# A minibinder for a flavin reductase like domain-containing protein

The target was a flavin reductase like domain-containing protein from Hyphomicrobiales.

Target sequence: MISIDLFKHGMRRLAAGVCVITTLDQGRRTGLVATSVTSFSADPPSLLMCVNRSSQSHEAVSRSGIFCANILSHADADFAVLFSAAATREQAFAARDWRELETGAPALASAVASFDCRVIKEEPFRSHTIFVGEIMDTLLPNRDIEPLVYMGGSYMTTSRAQPRQRELAMVDRIGFSDL

Starting binder: SNFALDFALSLQNGYLDAKEVKEALKEAKETSDSPKVFFSELKDKYPDFFADKDYTDKDAEEVFAIFQ

Computed backbone of the complex, before any changes:
Amino acid sequence: MISIDLFKHGMRRLAAGVCVITTLDQGRRTGLVATSVTSFSADPPSLLMCVNRSSQSHEAVSRSGIFCANILSHADADFAVLFSAAATREQAFAARDWRELETGAPALASAVASFDCRVIKEEPFRSHTIFVGEIMDTLLPNRDIEPLVYMGGSYMTTSRAQPRQRELAMVDRIGFSDL
Amino acid sequence: SNFALDFALSLQNGYLDAKEVKEALKEAKETSDSPKVFFSELKDKYPDFFADKDYTDKDAEEVFAIFQ
Repeated sequence: MISIDLFKHGMRRLAAGVCVITTLDQGRRTGLVATSVTSFSADPPSLLMCVNRSSQSHEAVSRSGIFCANILSHADADFAVLFSAAATREQAFAARDWRELETGAPALASAVASFDCRVIKEEPFRSHTIFVGEIMDTLLPNRDIEPLVYMGGSYMTTSRAQPRQRELAMVDRIGFSDL
Repeated sequence: SNFALDFALSLQNGYLDAKEVKEALKEAKETSDSPKVFFSELKDKYPDFFADKDYTDKDAEEVFAIFQ
């Protein structure tokens, strides 16, 4: 059996998008920050997430049967910190714009993408529960938004793999007539 | 901060045990320098989590204030 330290070091090399998971439970909005969101199937269109059972929001997702998975922008690191703790979560909610889609779970208007879900499977195992969500609706902005990525114990964003130096040189020339 | 986000995600992922963190918070609240005591207790339990990171007394204050 692998040591916990080796397990953690290995998993941190897997670059992962940072998401905010939101739900509405008994009229109260809540949620958690997670890096465990992944596509599950197209039949039906669905995603999967793993939620720590010790999270106060775990029961809210289980009881309500709904959630929205909101992929965060690179600019959202401080928001994610505030959102992750009960004492500051409402401050974080108030600092952003939210829409209501099919389920009623708060959908983040500024997200890279939002997936509004109904829970179709709930599988608890030891410290975590696997939730499978059927995607009922989405918010998909018509622009490229650089994501917030967690890797190596740090957060970062992405850029395209750069096989061509010409595009960087053309960017350097852009302000030529405007300088 | 980068440290605070890593802490939050480590809790969610189970790399830091939520029950142990809650107990360390409870014990630290009974002291006059709670953020420092909190981090000291966690460092004893999770030396690898702290060893590969730059962090400051401000990080301890932020994490203690947010997660208590």

All structures and effects on binding described here were computed, not measured.

## The first helix and the adjoining loop

The first step put threonine in place of the binder's Asp6 and leucine in place of Gly14. Asp6 had formed a salt bridge with the target's Arg12, hydrogen-bonded to Tyr150 and lain against Gly153, while Gly14 only grazed Asn52 and His128. When it came to this pair, predicted binding got far worse. No reliable pose emerged, so losing the charge and crowding the glycine's loop both remained possible causes.

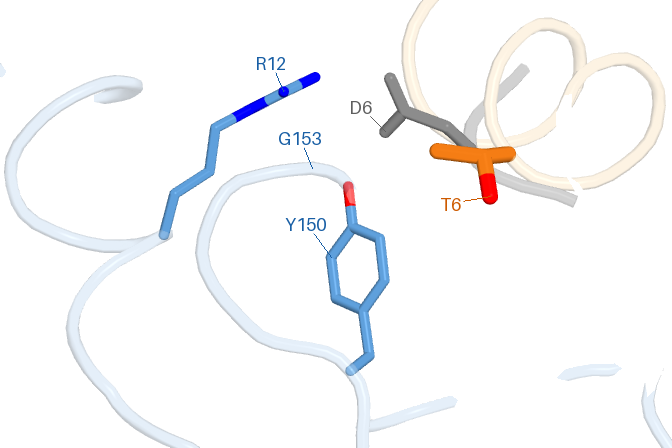
Threonine in place of Asp6, overlaid on the earlier pose near the target's Arg12, Tyr150 and Gly153, with the old side chain gray, the new one orange and target residues blue. The close-ups each come from a single predicted structure, whose polar contacts are dashed; the discussion ignores those that don't recur across predictions.

Next came phenylalanine in place of Tyr15, a loop residue resting on the target's Phe7 and Lys8, and glycine in place of Ser32, which had no lasting contact. These changes made predicted binding about the same, and neither was kept. Phe15 held the same partners, added the target's Met11 and made a backbone hydrogen bond to Lys8, suggesting that the tyrosine hydroxyl was dispensable.

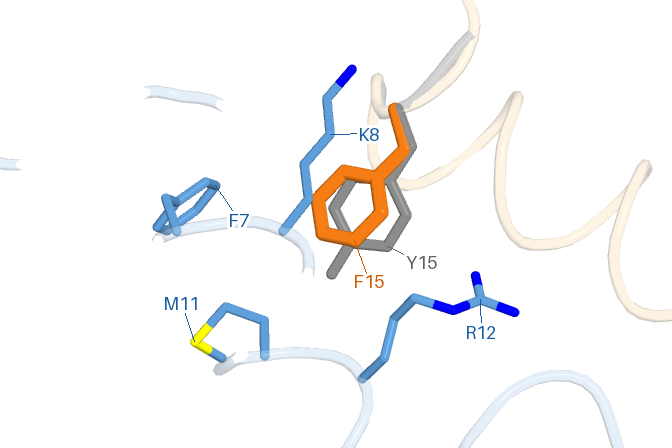
Phenylalanine in place of Tyr15, with the target's Phe7, Lys8, Met11 and Arg12.

Serine in place of Ala4 was tried with lysine in place of Leu5. Both original residues had touched the target's Val81, and Leu5 also met Tyr155. The computed binding call was a large loss. The variant could not be placed with confidence, but polar and charged side chains probably suited this nonpolar patch poorly.

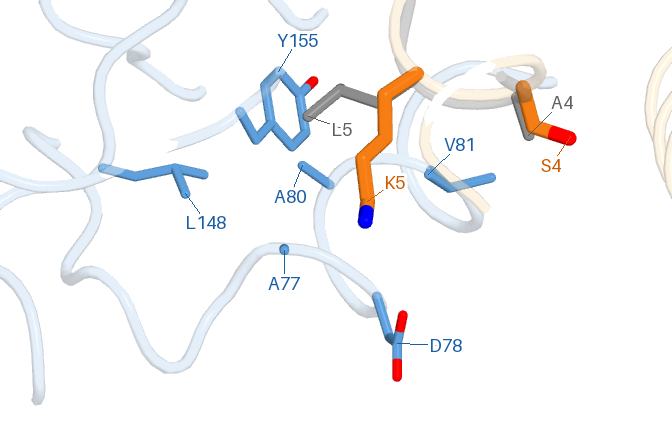
Lysine in place of Leu5 and serine in place of Ala4, near the target's Ala80, Val81 and Tyr155.

## The fourth helix and the middle of the first

The following step placed arginine in place of Lys22, which had no regular target partner, and tyrosine in place of Ile66, which brushed the target's Val81, Leu82 and nearby loop. The pair was expected to leave binding roughly as it was, and was not adopted. Tyr66 settled against Val81, Leu82 and Thr88, while Arg22 found no partner. The extra packing brought no evident benefit.

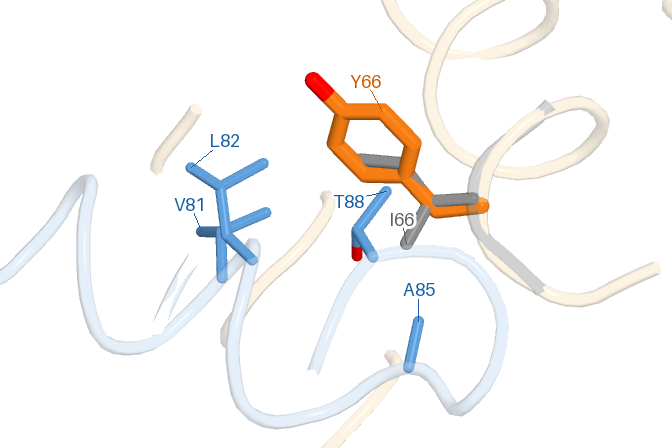
Tyrosine in place of Ile66, with the target's Val81, Leu82, Ala85 and Thr88.

Arginine in place of Leu9 came with phenylalanine in place of Glu62. Leu9 had nestled among the target's Val33, Ala34, Thr35 and Tyr150, and Glu62 had skimmed Val81. Next to the current lead, still the starting design, this variant was predicted to bind far worse. Phe62 leaned on Val81. Arg9 hydrogen-bonded to Thr35 and Tyr150 but gave up Val33 and Ala34, and the binder's Asp6 lost its links to Arg12 and Tyr150. A charge in the leucine's nonpolar seat was the likelier problem, though it was not tested alone.

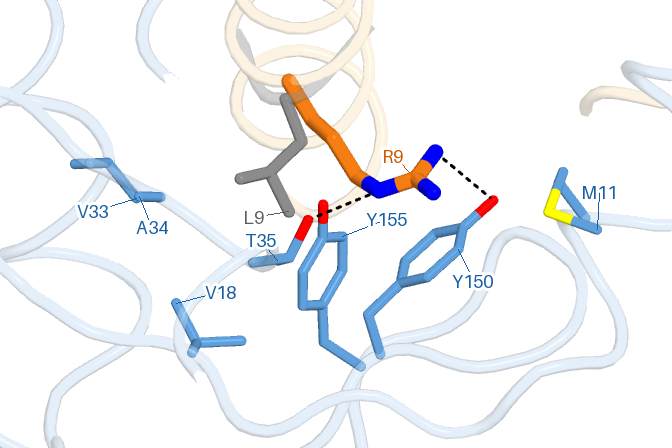
Arginine in place of Leu9, among the target's Val33, Ala34, Thr35 and Tyr150.

Another step combined glutamate in place of Ser10, which had hydrogen-bonded to the target's Arg12, with glutamine in place of Glu62, at the edge of Val81. In this variant the modelled bond with the target was stronger, and it became the current lead. Glu10 formed a salt bridge with Arg12 and a hydrogen bond to Tyr150, taking over both from the binder's Asp6, which now bonded to Tyr155. The binder's Leu5 gained Val33 and Ala80, while Gln62 stayed peripheral. A long acidic side chain plausibly suited the arginine, although both changes shared the result.

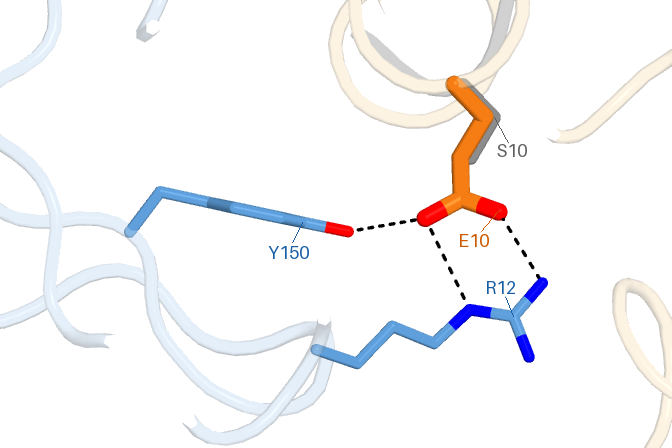
Glutamate in place of Ser10, with the target's Arg12 and Tyr150.

## Both ends of the first helix

Valine in place of Ala4 was paired with alanine in place of Gln12. In the current lead, Ala4 only grazed the target's Val81 and Ser84. Gln12 lay against Leu32, Ala34 and Val51, hydrogen-bonded to the backbone of Cys50 and Asn52, and reached His128 through its own backbone. With these two changes, predicted binding got far worse. Val4 met Val81, but Ala12 made only a backbone bond to Asn52. The methyl group was probably too short to fill the glutamine's place along the target's strands.

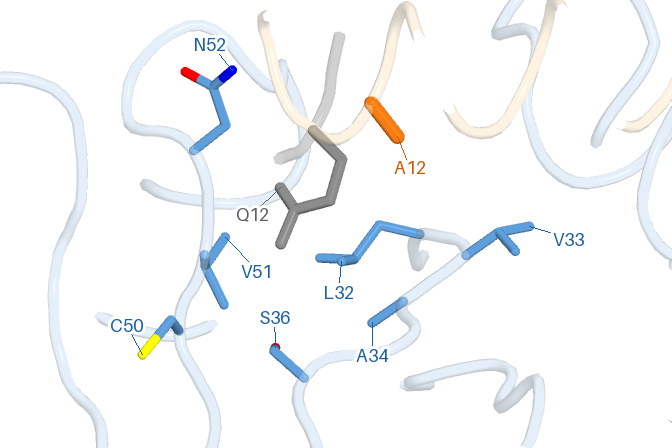
Alanine in place of Gln12, with the target's Leu32, Ala34, Cys50, Val51 and Asn52.

Then came glutamate in place of Tyr15 and tryptophan in place of Ala65. Tyr15 by now covered the target's Phe7, Lys8 and Met11, while Ala65 lightly touched the loop from Ala85 to Ala87. The changes made computed binding much weaker. Glu15 held only Lys8, Trp65 had no stable contact, and the binder's Glu10 lost its salt bridge. Glutamate was likely a poor cover for Phe7 and Met11, and the tryptophan's bulk may have added to the cost.

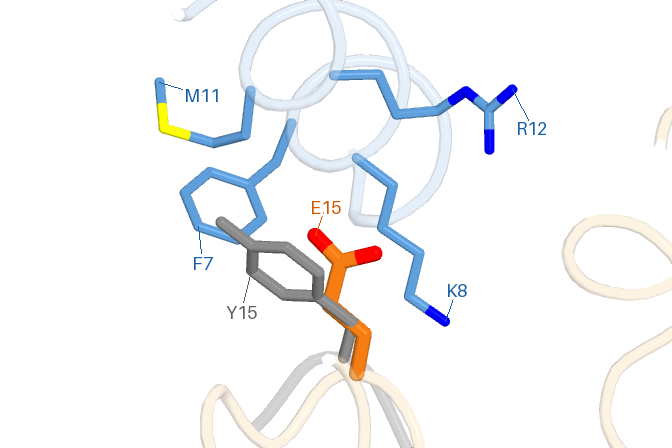
Glutamate in place of Tyr15, with the target's Phe7, Lys8, Met11 and Arg12.

Tyrosine in place of Asn2 was tested alongside glutamate in place of Gln12. Asn2 had touched only the target's Tyr155, and Gln12 had occupied the strand site around Leu32 and Asn52. The predicted binding call was a gain, and both changes entered the current lead. Tyr2 spread across Ala77, Asp78, Val81 and Tyr155. Glu12 lay against Leu32 and Asn52 and kept hydrogen bonds to Asn52 and His128, while the binder's Ala65 gained a backbone bond to Ala87. The ring's broader coverage may have helped, with glutamate preserving the glutamine's reach, but their contributions could not be separated.

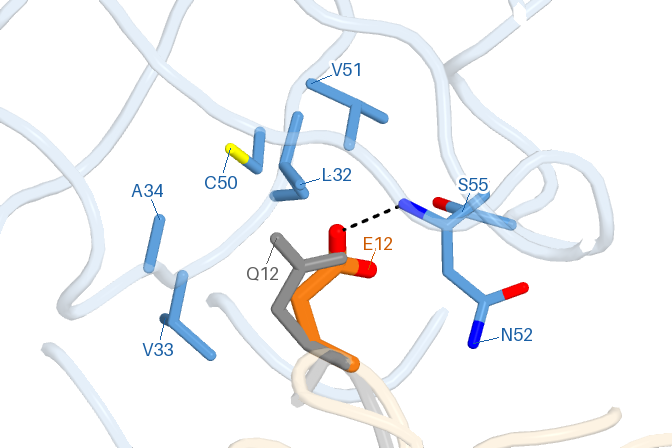
Glutamate in place of Gln12, with the target's Leu32, Ala34, Cys50 and Asn52.

The next step brought leucine in place of Ala4 and valine in place of Ala18. These alanines had made only glancing contact, the first with the target's Val81 and Ser84 and the second with Asn52 and Ser54. The pair was expected to weaken binding. Leu4 reached Val81 and Val18 reached Ser54, but the binder's Tyr2 lost Asp78, Tyr15 lost Met11, and Ala65 lost its bond to Ala87. Added bulk may have nudged the binder away from its other contacts.

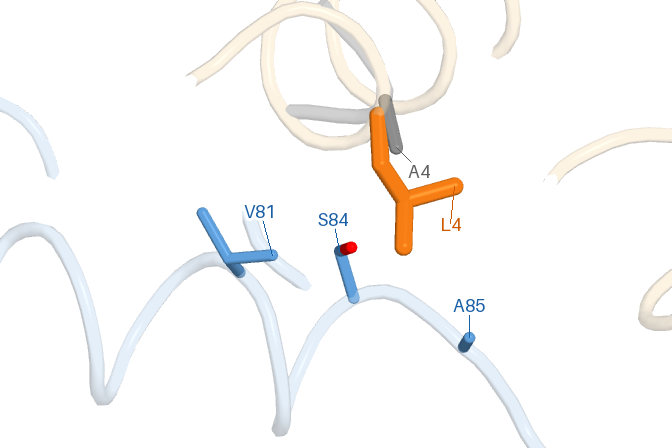
Leucine in place of Ala4, beside the target's Val81, Ser84 and Ala85.

Isoleucine in place of Leu5 went in with lysine in place of Glu10. Leu5 had sat among the target's Val33, Ala80, Val81 and Tyr155, and Glu10 had engaged Arg12 and Tyr150. Compared with the current lead, the variant was predicted to bind far worse. It yielded no trustworthy pose. Lysine would have set a positive charge beside the arginine, and isoleucine's branching near the backbone may have fitted the leucine's site badly.

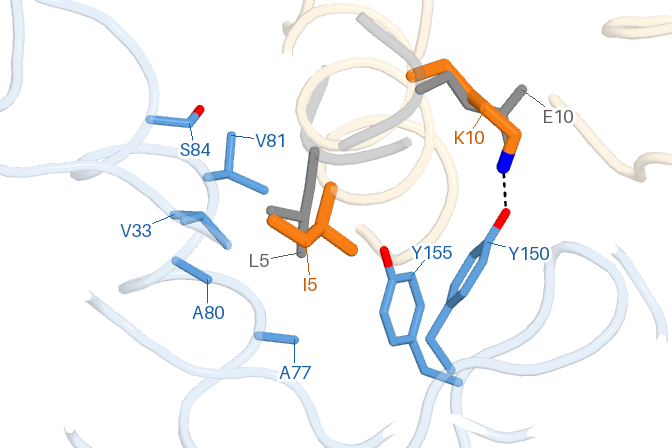
Isoleucine in place of Leu5 and lysine in place of Glu10, with the target's Val33, Val81, Tyr150 and Tyr155.

Glutamine in place of Glu10, the partner of the target's Arg12 and Tyr150, was combined with methionine in place of Leu11, whose backbone bonded to Asn52. In this variant the computed bond with the target was weaker than in the current lead. The binder's Met11 preserved the backbone bond, but Gln10 lost Arg12 and only brushed Tyr150. Since glutamine is close to glutamate in size, the missing charge was the probable cause.

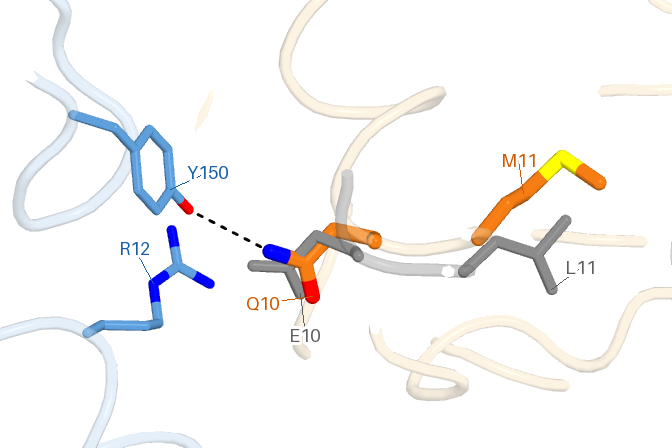
Glutamine in place of Glu10 and methionine in place of Leu11, with the target's Arg12 and Tyr150.

## Around the target's N-terminal helix

One step set phenylalanine in place of Tyr15, which lay over the target's Phe7, Lys8 and Met11, and glutamate in place of Lys43, a third-helix residue without a steady partner. When it came to these changes, predicted binding got better, and both were carried into the current lead. Phe15 kept those contacts and added Arg12, while the binder's Gln62 closed onto Val81 and hydrogen-bonded to its backbone. Glu43 made no lasting contact. Phenylalanine had earlier appeared in a neutral pair, so the gain may have depended on the intervening changes or on an indirect effect of Glu43.

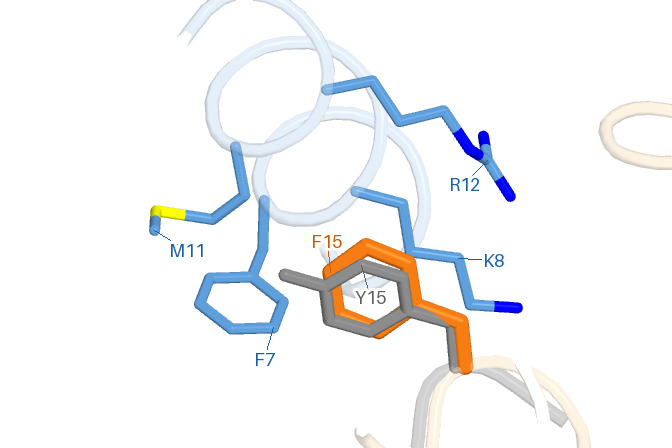
Phenylalanine in place of Tyr15, beside the target's Phe7, Lys8, Met11 and Arg12.

Glutamate in place of Ala51 was tried with glutamine in place of Asp59. Neither original residue had touched the target consistently. The pair made modelled binding much weaker. Glu51 grazed the target's His9 and Gln59 found no partner, while the binder's Gln62 lost Val81 and Thr88. The contacts at the changed positions did not explain a loss this large.

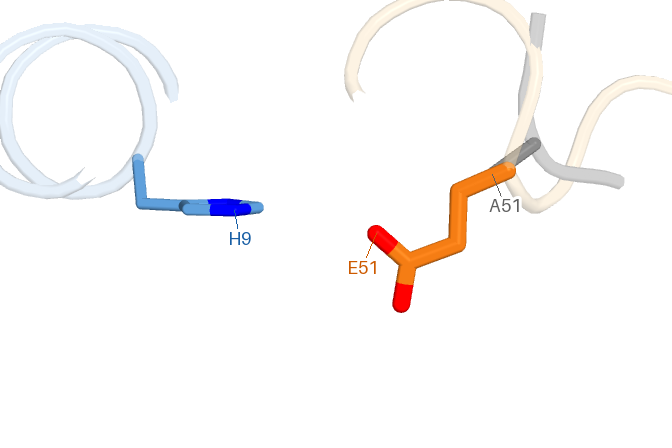
Glutamate in place of Ala51, near the target's His9.

Another variant carried tryptophan in place of Glu10 and tryptophan in place of Ala65. Glu10 had held the target's Arg12 and Tyr150, and Ala65 now made backbone-to-backbone hydrogen bonds with Ala86 and Ala87. The computed binding call was a large loss. Trp10 lay against Arg12 and bonded to Tyr150 but could form no salt bridge, and the binder's Asp48 lost its own bridge to Arg12. Trp65 again had no stable contact. Both the lost charge pairing and excess bulk at the target's loop probably counted.

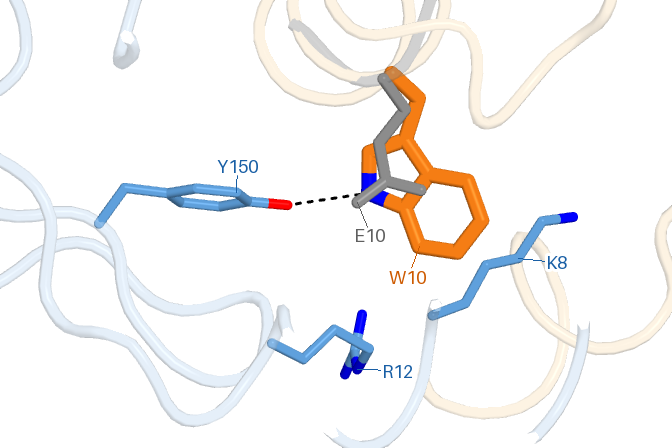
Tryptophan in place of Glu10, with the target's Lys8, Arg12 and Tyr150.

Methionine in place of Phe15 came with tyrosine in place of Phe49. Phe15 had covered the target's Phe7, Lys8, Met11 and Arg12, while Phe49 skimmed Arg12. The changes were expected to weaken binding greatly. Met15 kept all but Arg12, Tyr49 stayed marginal, and the binder's Asp48 lost a salt bridge to Lys8. A flexible chain may have seated less firmly than a flat ring, though an effect of Tyr49 could not be excluded.

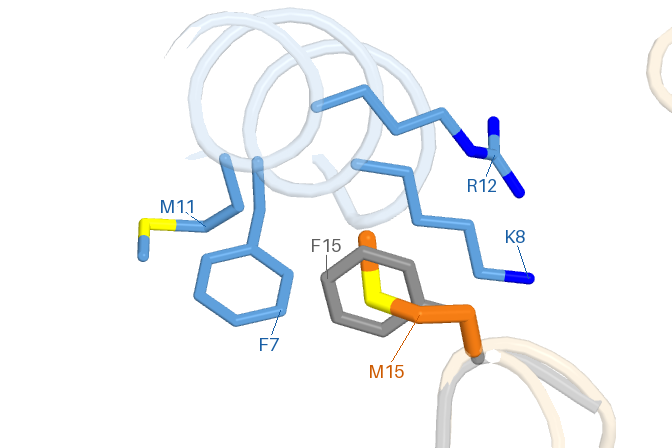
Methionine in place of Phe15, with the target's Phe7, Lys8, Met11 and Arg12.

Arginine in place of Glu12 was joined by isoleucine in place of Phe15. Glu12 had engaged the target's Leu32, Asn52 and His128, and Phe15 the stretch from Phe7 to Arg12. Next to the current lead, this variant was predicted to bind far worse. No dependable pose was found. Arginine may have been too long or unsuitably charged for the strand site, and isoleucine again removed the aromatic ring.

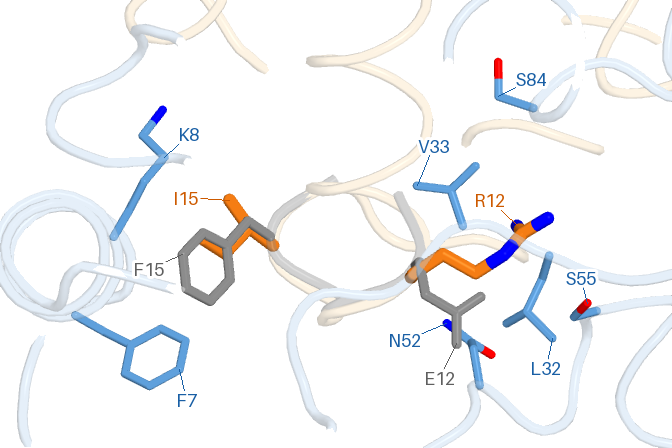
Arginine in place of Glu12 and isoleucine in place of Phe15, with the target's Phe7, Lys8, Leu32 and Asn52.

## The interface as a whole

The best design carried Tyr2, Glu10, Glu12, Phe15, Glu43 and Gln62. It was predicted to bind far better than the starting design, with a confidently modelled interface.

Best design: SYFALDFALELENGFLDAKEVKEALKEAKETSDSPKVFFSELEDKYPDFFADKDYTDKDAEQVFAIFQ

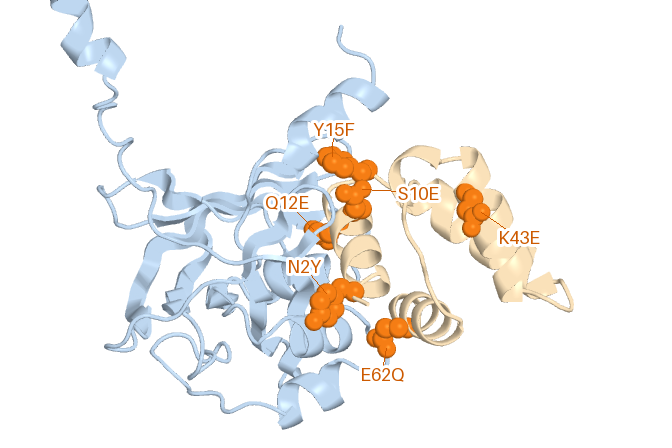
The whole complex, with the target pale blue, the binder pale orange and side chains that differ from the start as orange spheres.

The predictions favored an interface built on the binder's first helix. Leu5 and Leu9 covered nonpolar surface around the target's Val33, Val81, Tyr150 and Tyr155, flanked by Tyr2 on Ala77 and Tyr155 and by Asp6 bonding to Tyr155. Binder position 10 did best with glutamate facing the target's Arg12, and Asp48 added salt bridges to Lys8 and Arg12. Position 12 suited glutamate or glutamine, long enough to bond to the backbone of the target's Asn52. Position 15 suited an aromatic ring over the target's Phe7 and Met11. In the binder's fourth helix, Gln62, a small Ala65 and Ile66 held the target from Val81 to Thr88.

The predictions argued against positive charges at binder positions 5, 9, 10 and 12, losing the acid at 10, shortening 12, removing the ring at 15, and enlarging the alanines at 4 and 65. Because every change was made as part of a pair, these preferences remained inferences.